Designing an antibody Fv against a toxin

The starting design is an antibody Fv that meets its target, a toxin, through all three heavy-chain loops and the first and third light-chain loops.

Toxin, possibly a single domain of it: MKVHPSALKHGVSQEDAAQAADWPQWIEPLDDEDDWPHRQLRLGFDTNARLLETVVLVFESGAELVIHAMPARKQFWELLP

Starting design: VH: QVQLQESGPGLVKPSETLSLTCTVSGFSISRYNLHWVRQAPGKGLEWLGVIDDFGFITYNTPFTSRLTISVDTSKNQFSLKLSSVTAADTAVYYCAREDFFVLSHWGQGTLVTVSS VL: EIVLTQSPDFQSVTPKEKVTITCRASQSVDDYLHWYQQKPDQSPKLLIKHASTLQSGIPSRFSGSGSGTDFTLTINSLEAEDAATYYCQQSYGSLWTFGQGTKLEIK

Backbone model:
């Protein structure tokens, strides 16, 4: 999982952002299919079992890029089963 | 059909606050990163900052103490306030929409003059 | 801060000639380098995104190349309407920057 440098501005390491995005517990599409890339909100756990929110760009090729990562805000915790 | 339009006073007195609003149509501001850029007369483009689609704001370093970017999703508007202005803040101010790390749509720009 | 330095600052060119404008970044920006055209009293217009991808609606005489620190905008067979100022811009990090601009005039 590639991570754009701007995604690290909230104190989440590249390793933790990549793990949470690679192993999501929840994925919510943010864009329509006709426009590439597509943005996805992903909720996943970092290496210390902290819930992270990430935003991932999914390209037509299938490549992925994390553009946002931080500790998940409270409103997103309710998306988990 | 994507459109951005800057509005606000064209003249601001030194030491006061410059205040601008960008009104958008053809898209929801909550789905896109939105930027402010300015251009002093005869000079180049200067990036001021961005508000992302989650409401997080990044300011260009020189402006962190004077610049406020905010959004009103109910009006499909976002705003810029620059405090303690001087003649050096005289510029055309642009709002712009980001598409995948580029500024693909720009407003027409509005000139703000800082003068006594 | 990532500084973008364009060359030349100014160029006067005869129509039909090939024009090359360069942009050098103070550190690698991968392919997060974009080119804009600005005509007098107009807003900037996106030409090239991600170093080499032509924006929809832009004439094919415009092209971009490069990666890392060295980038080039090329106009093959310049037309009179291409008289404008051209800016490179990087979006590699959270702090974006523009080059100082290259002004093209038609002789």
């Amino acid at each position: 999982m590639k991570v754009h440098p701007s995604a690290l501005k909230h104190g989440v390491s590249q390793e933790d952002a990549a793990q949470a995005a690679d192993w999501p517990q929840w994925i919510e599409p943010l864009d329509d299919e006709d426009d590439w890339p597509h943005r996805q909100l992903r909720l996943g756990f970092d290496t210390n079992a902290r819930l992270l929110e990430t935003v991932v760009l999914v390209f037509e090729s299938g490549a992925e890029l994390v553009i946002h990562a931080m500790p998940a805000r409270k409103q997103f915790w309710e998306l988990l089963p | 059909q994507v459109q951005l339009q800057e509005s606000g006073p064209g003249l601001v007195k030194p030491s006061e606050t410059l205040s601008l609003t960008c009104t958008v149509s053809g898209f929801s501001i909550s789905r896109y990163n939105l930027h402010w850029v300015r251009q002093a007369p005869g000079k180049g483009l200067e990036w001021l900052g961005v508000i992302d689609d989650f409401g997080f704001i990044t300011y260009n370093t020189p402006f962190t103490s004077r610049l406020t970017i905010s959004v009103d999703t109910s009006k499909n508007q976002f705003s810029l306030k620059l405090s303690s202005v001087t003649a050096a803040d005289t510029a055309v101010y642009y709002c712009a929409r980001e598409d995948f790390f580029v500024l693909s749509h720009w407003g027409q720009g509005t000139l703000v003059t800082v003068s006594s | 801060e990532i500084v973008l330095t364009q060359s030349p600052d100014f160029q006067s060119v005869t129509p039909k000639e090939k024009v090359t404008i360069t942009c050098r970044a103070s550190q690698s920006v991968d392919d997060y380098l974009h080119w804009y055209q600005q005509k007098p009293d107009q807003s900037p217009k996106l030409l090239i995104k991600h170093a080499s991808t032509l924006q929809s609606g832009i004439p094919s005489r415009f092209s971009g190349s490069g990666s890392g620190t060295d980038f080039t905008l090329t106009i093959n067979s310049l037309e009179a309407e291409d008289a404008a100022t051209y800016y490179c811009q990087q979006s590699y990090g959270s702090l974006w920057t523009f080059g100082q601009g290259t002004k093209l005039e038609i002789k």

The structures and binding effects described here are computed estimates that experiments would have to confirm. Antibody residues carry H: (heavy) or L: (light) and are numbered sequentially along each chain; toxin residues have no prefix.

In CDR-H2, H:F54 and H:F56 lie around H68 and R73. In CDR-H3, H:F100 covers P37 and L57, while H:F101 meets H4, L65 and I67. H:R31 and H:D53 form salt bridges, and the light chain gathers around H4 and P5. Each trial alters the parent, the best design so far, and is compared with it.

Problem 1. H:T58 in CDR-H2 only grazes K9. What follows from T to D at position H:58?

Solution. The variant scores above the parent and replaces it. Aspartate forms a salt bridge with K9, which likely outweighs the loss of contact between H:F54 and L41.

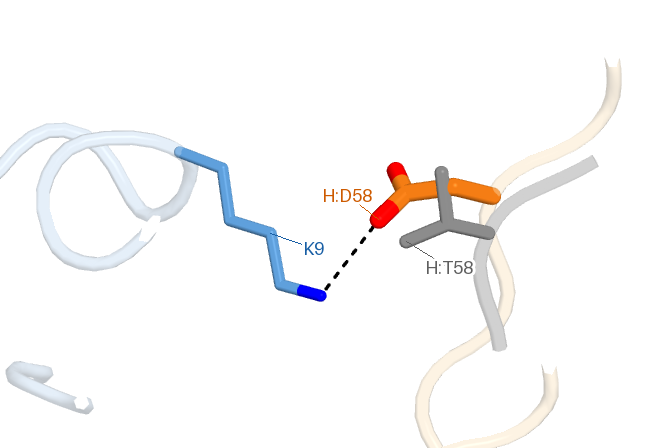
T to D at position H:58 beside K9, with the old side chain gray, the new one orange and the toxin residue blue. Each close-up shows one of several predicted models, with close polar atoms joined by dashes; only those that persist from model to model count as bonds in the text.

Problem 2. H:D53 in CDR-H2 forms a salt bridge with R39. How does D to T at position H:53 fare?

Solution. The change is predicted to improve binding and is kept. Threonine hardly reaches R39, so the contacts do not explain the gain. Perhaps stripping water from the aspartate costs more than its bridge returns.

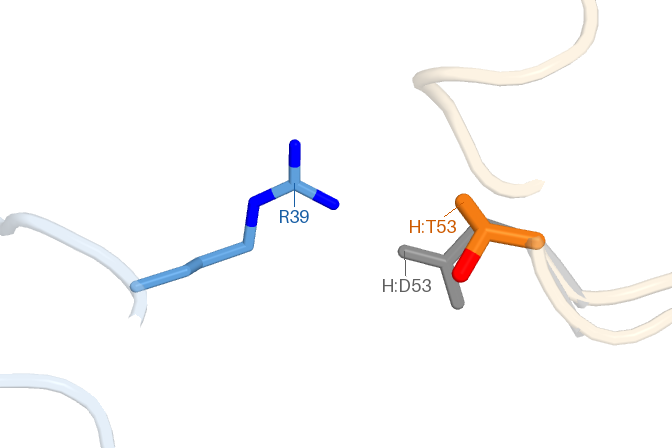
D to T at position H:53, beside R39.

Problem 3. L:G93 in CDR-L3 brushes H4, P5 and S6. What does G to S at position L:93 do?

Solution. It scores about level with the parent, which stays. Serine finds no lasting partner on the toxin, so its hydroxyl apparently adds little.

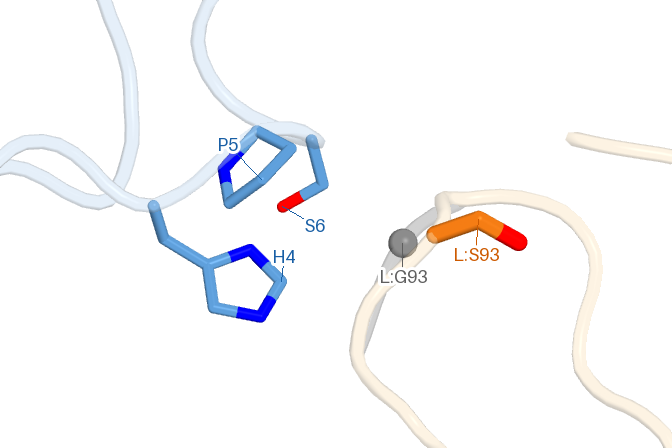
G to S at position L:93, with H4, P5 and S6.

Problem 4. H:R31 in CDR-H1 pairs with D31 and hydrogen-bonds through backbone to the like-charged R39. H:D58 pairs with K9, and L:S91 in CDR-L3 has a backbone hydrogen bond to H4. What happens with R to K at position H:31, D to T at position H:58 and S to G at position L:91?

Solution. The trio scores below the parent and is dropped. Both backbone bonds survive, but the salt bridges to D31 and K9 vanish. Trial 1 suggests that giving up H:D58 accounts for at least part of the cost.

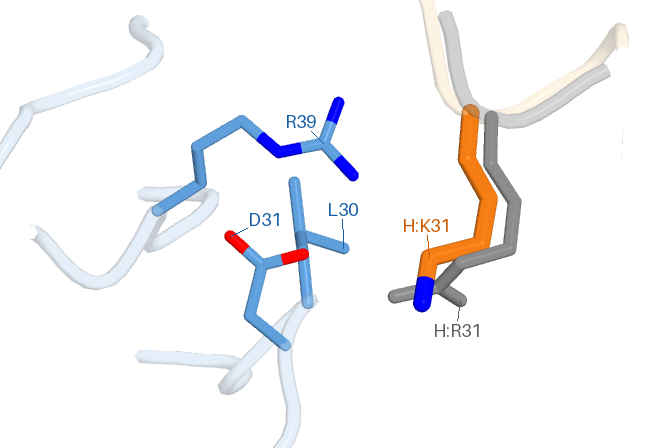
R to K at position H:31, with L30, D31 and R39.

Problem 5. In the parent, H:F101 rests against H4, L57, L65 and I67. What comes of F to G at position H:101?

Solution. This is predicted to impair binding severely, so phenylalanine stays. The variant cannot be placed reliably on the toxin, leaving its contacts uncertain. Removing the ring probably uncovers a hydrophobic patch and loosens the loop.

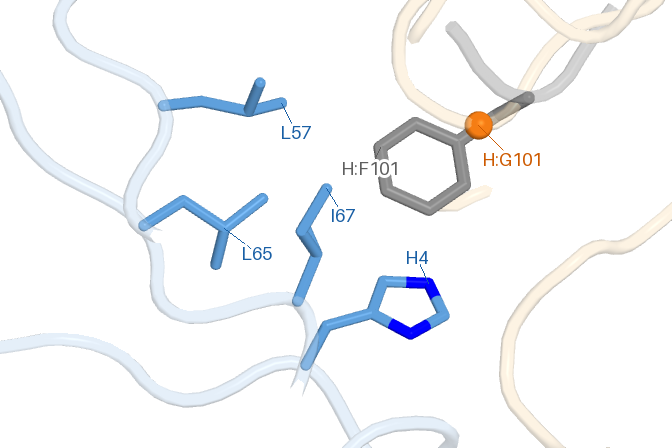
F to G at position H:101, with H4, L57, L65 and I67.

Problem 6. H:F54 touches V55, H68 and R73, H:F101 covers its hydrophobic patch, and L:S91 bonds to H4. How do F to I at position H:54, F to L at position H:101 and S to L at position L:91 fare together?

Solution. They score far below the parent and are discarded. H:I54 meets H10, H68, M70 and R73 but misses V55, and H:L101 retains only H4 and I67. L:L91 keeps the backbone bond and leans on H4, while L:Y92 loses its own bond to H4 and H:F56 loses M70. The missing rings are plausible causes, though this trial cannot separate the changes.

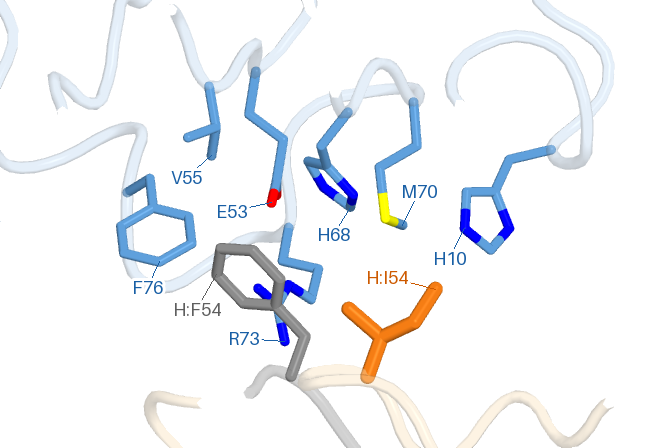
F to I at position H:54, with H10, V55, H68, M70 and R73.

Problem 7. L:G93 still skims H4, P5 and S6. What about G to P at position L:93?

Solution. Proline scores below the parent and is not adopted. It keeps only a faint contact with P5. Since serine is tolerated, proline's restricted backbone is a likelier cause than simply having a side chain.

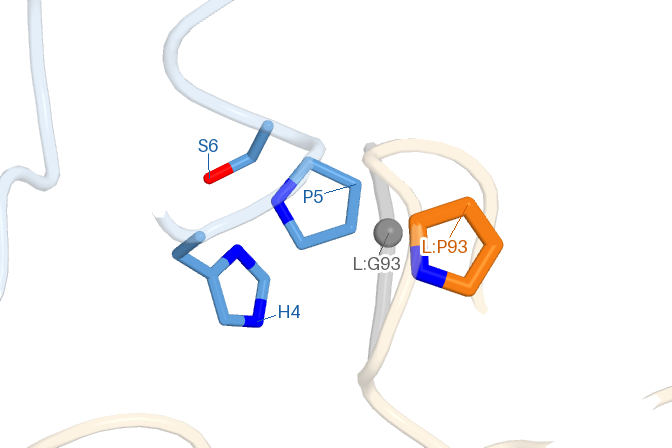
G to P at position L:93, with H4, P5 and S6.

Problem 8. H:R31 pairs with D31, H:D52 in CDR-H2 pairs with K9, and H:F56 lies against H10, H68, M70 and R73. What results from R to H at position H:31, D to E at position H:52 and F to Y at position H:56?

Solution. The set is predicted to impair binding greatly, and the parent stands. H:E52 preserves the K9 bridge, while H:H31 trades D31 for hydrogen bonds to D32 and the L30 backbone. H:Y56 loses M70 and R73, and H:F54 leaves H68 and R73 for L30 and L41. Both rings seem displaced, but no single change can be blamed.

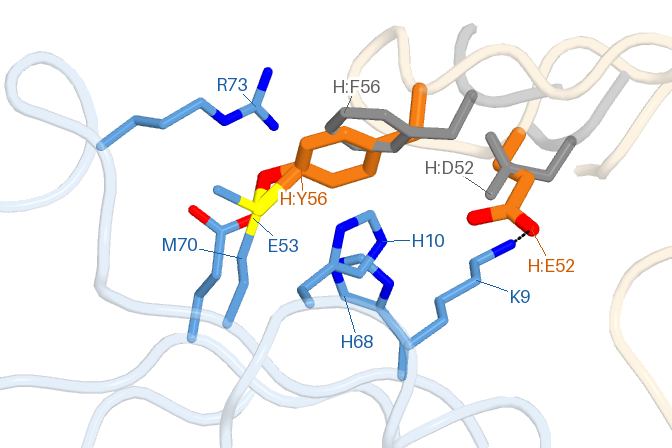
F to Y at position H:56 and D to E at position H:52, with K9, H10, H68, M70 and R73.

Problem 9. L:Y32 in CDR-L1 leans on H4. What is the effect of Y to H at position L:32?

Solution. The variant scores below the parent, so tyrosine remains. Histidine only grazes H4 and P5, L:Y92 loses its backbone bond to H4, and H:F101 loses L65. The larger ring may brace this whole corner.

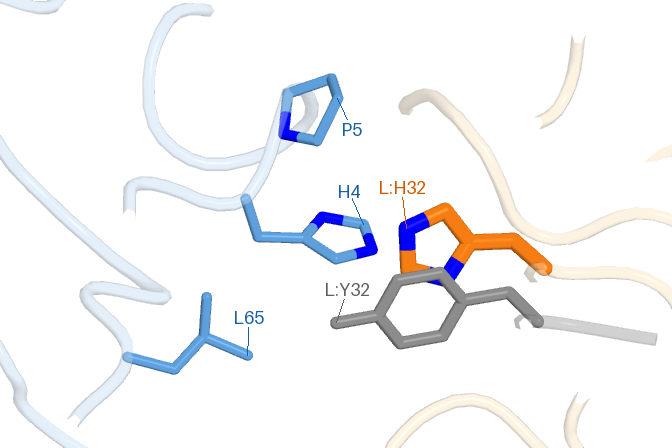
Y to H at position L:32, with H4, P5 and L65.

Problem 10. H:F101 spans H4, L57, L65 and I67. How does F to L at position H:101 fare alone?

Solution. It scores far below the parent and is rejected. Leucine reaches only H4, although L:Y32 picks up L65. Hydrophobicity alone appears insufficient without the ring's reach and flat face.

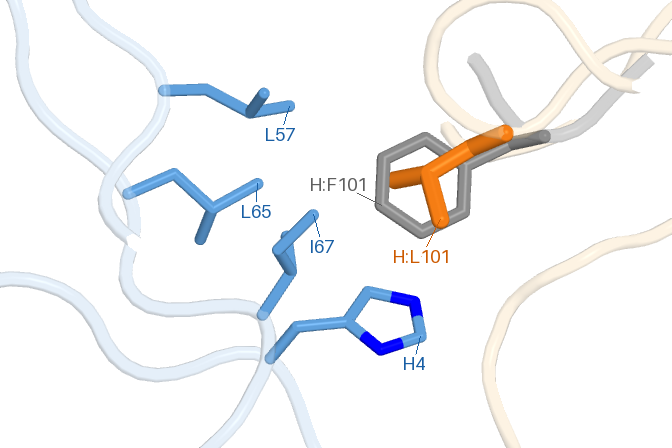
F to L at position H:101, with H4, L57, L65 and I67.

Problem 11. H:F56 sits among H10, H68, M70 and R73. What does F to H at position H:56 do?

Solution. Histidine is predicted to impair binding sharply and is not kept. It hydrogen-bonds to K9 and touches K9 and H10, abandoning the other partners. A polar ring probably suits the surface around M70 poorly.

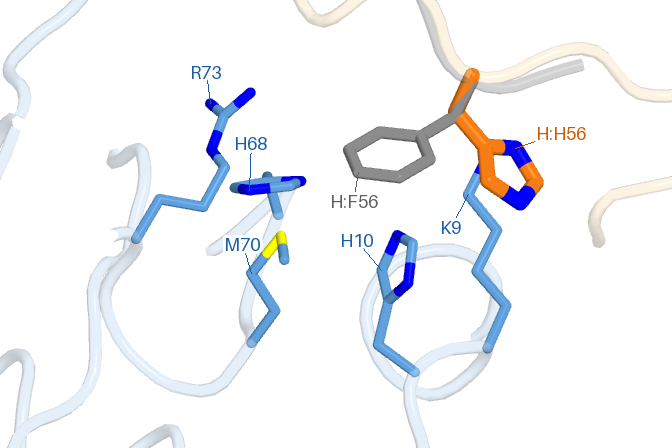
F to H at position H:56, with K9, H10, H68, M70 and R73.

Problem 12. H:F100 contacts P37, R39 and L57. What follows from F to V at position H:100?

Solution. This design scores above the parent and takes its place. Valine keeps P37 and meets F59 instead of R39 and L57, while H:R31 loses its backbone bond to R39. A compact hydrophobic group may fit here more easily.

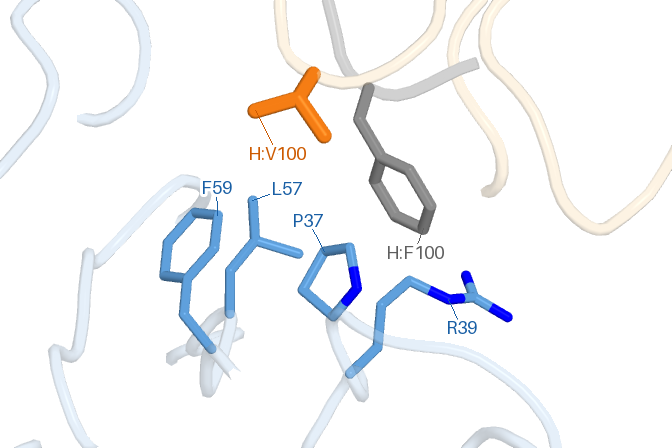
F to V at position H:100, with P37, R39, L57 and F59.

Problem 13. H:F54 now rests on V55 and H68, H:D58 pairs with K9, and L:S94 in CDR-L3 brushes S6 and K9. What happens with F to P at position H:54, D to Y at position H:58 and S to R at position L:94?

Solution. The combination scores far below the parent and is set aside. Proline keeps only H68, tyrosine touches K9 without pairing with its charge, and arginine finds no stable partner. H:F56 also loses R73. The lost ring and salt bridge may both contribute.

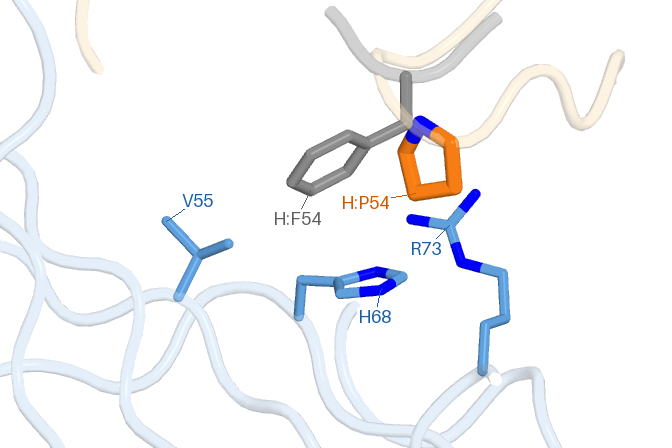
F to P at position H:54, with V55, H68 and R73.

Problem 14. With H:F54 against V55 and H68, what does F to A at position H:54 do alone?

Solution. It is predicted to impair binding heavily, and the parent is retained. Alanine scarcely reaches H68, M70 and R73. Although a few contacts appear elsewhere, H:F56 loses H68 and R73, and H:R31 loses its D31 bridge. The ring thus seems to help position its neighbours.

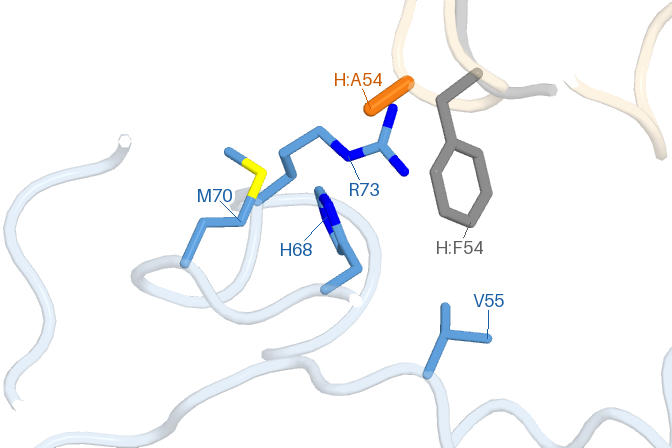
F to A at position H:54, with V55, H68, M70 and R73.

Problem 15. H:G55 in CDR-H2 and L:D30 in CDR-L1 have no consistent toxin partner, and L:S94 lightly touches S6 and K9. How do G to E at position H:55, D to E at position L:30 and S to L at position L:94 fare?

Solution. Together they are predicted to improve binding, and all three enter the parent. Neither glutamate engages the toxin steadily, while leucine settles against S6 and K9. Nonpolar contact with lysine's carbon chain is a plausible reason, but its contribution is not isolated.

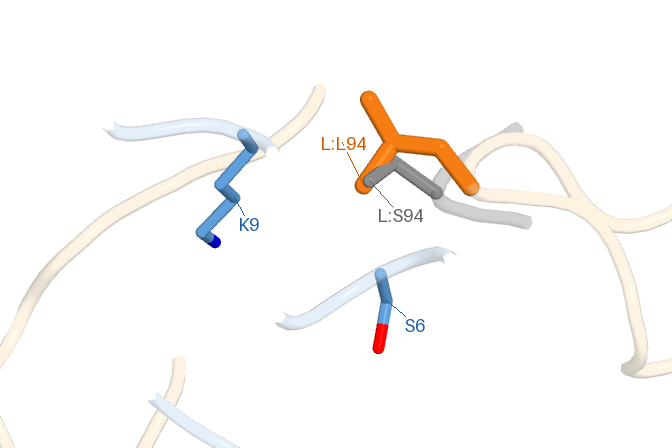
S to L at position L:94, with S6 and K9.

Problem 16. In this parent, H:F54 still contacts V55 and H68. What comes of F to V at position H:54?

Solution. Valine scores far below the parent and is dropped. It touches H68 and R73 but misses V55. New contacts form with R39, yet H:F56 loses R73, H:V100 loses F59 and H:F101 loses L65. As with alanine, a smaller side chain appears to unsettle the wider interface.

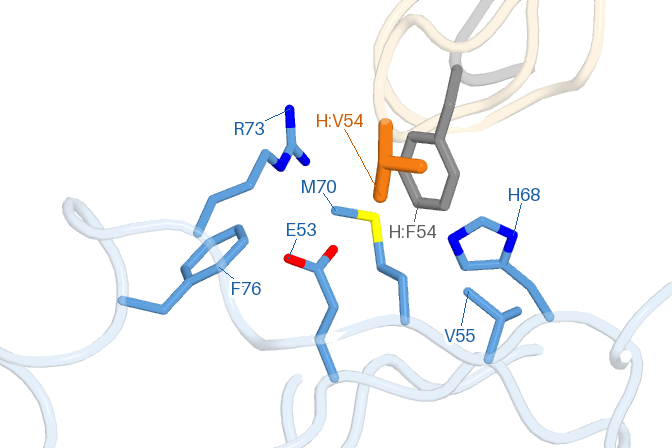
F to V at position H:54, with V55, H68 and R73.

The best design carries the changes from trials 1, 2, 12 and 15: H:D58, H:T53, H:V100, H:E55, L:E30 and L:L94. It scores far above the start, and its interface is predicted with confidence.

Final design: VH: QVQLQESGPGLVKPSETLSLTCTVSGFSISRYNLHWVRQAPGKGLEWLGVIDTFEFIDYNTPFTSRLTISVDTSKNQFSLKLSSVTAADTAVYYCAREDVFVLSHWGQGTLVTVSS VL: EIVLTQSPDFQSVTPKEKVTITCRASQSVEDYLHWYQQKPDQSPKLLIKHASTLQSGIPSRFSGSGSGTDFTLTINSLEAEDAATYYCQQSYGLLWTFGQGTKLEIK

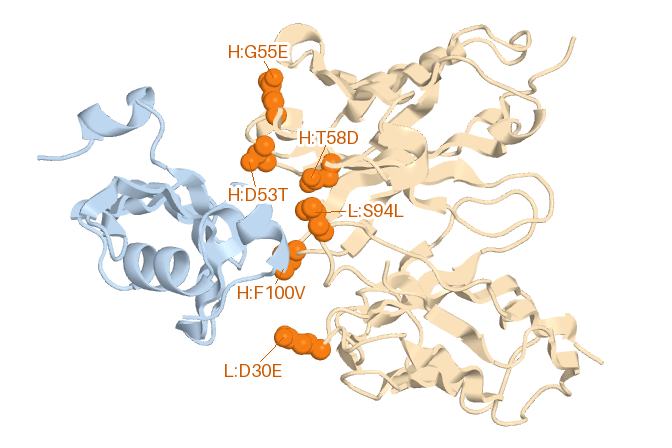
The final complex, with the toxin pale blue, the antibody pale orange and side chains that differ from the start as orange spheres.

Against this toxin, the predictions favor three phenylalanines: H:F54 on V55 and H68, H:F56 among H10, H68, M70 and R73, and H:F101 on H4, L65 and I67. Around K9 they favor acidic side chains at H:52 and H:58, possibly helped by leucine at L:94. The preferred design also keeps H:R31 paired with D31 and E33, and holds H4 with the L:Y32 ring and a backbone bond from L:S91. Compact valine suits H:100, and neutral threonine is preferred to aspartate at H:53. The predictions argue against smaller, nonaromatic residues at H:54 or H:101, histidine at H:56 or L:32, and proline at L:93.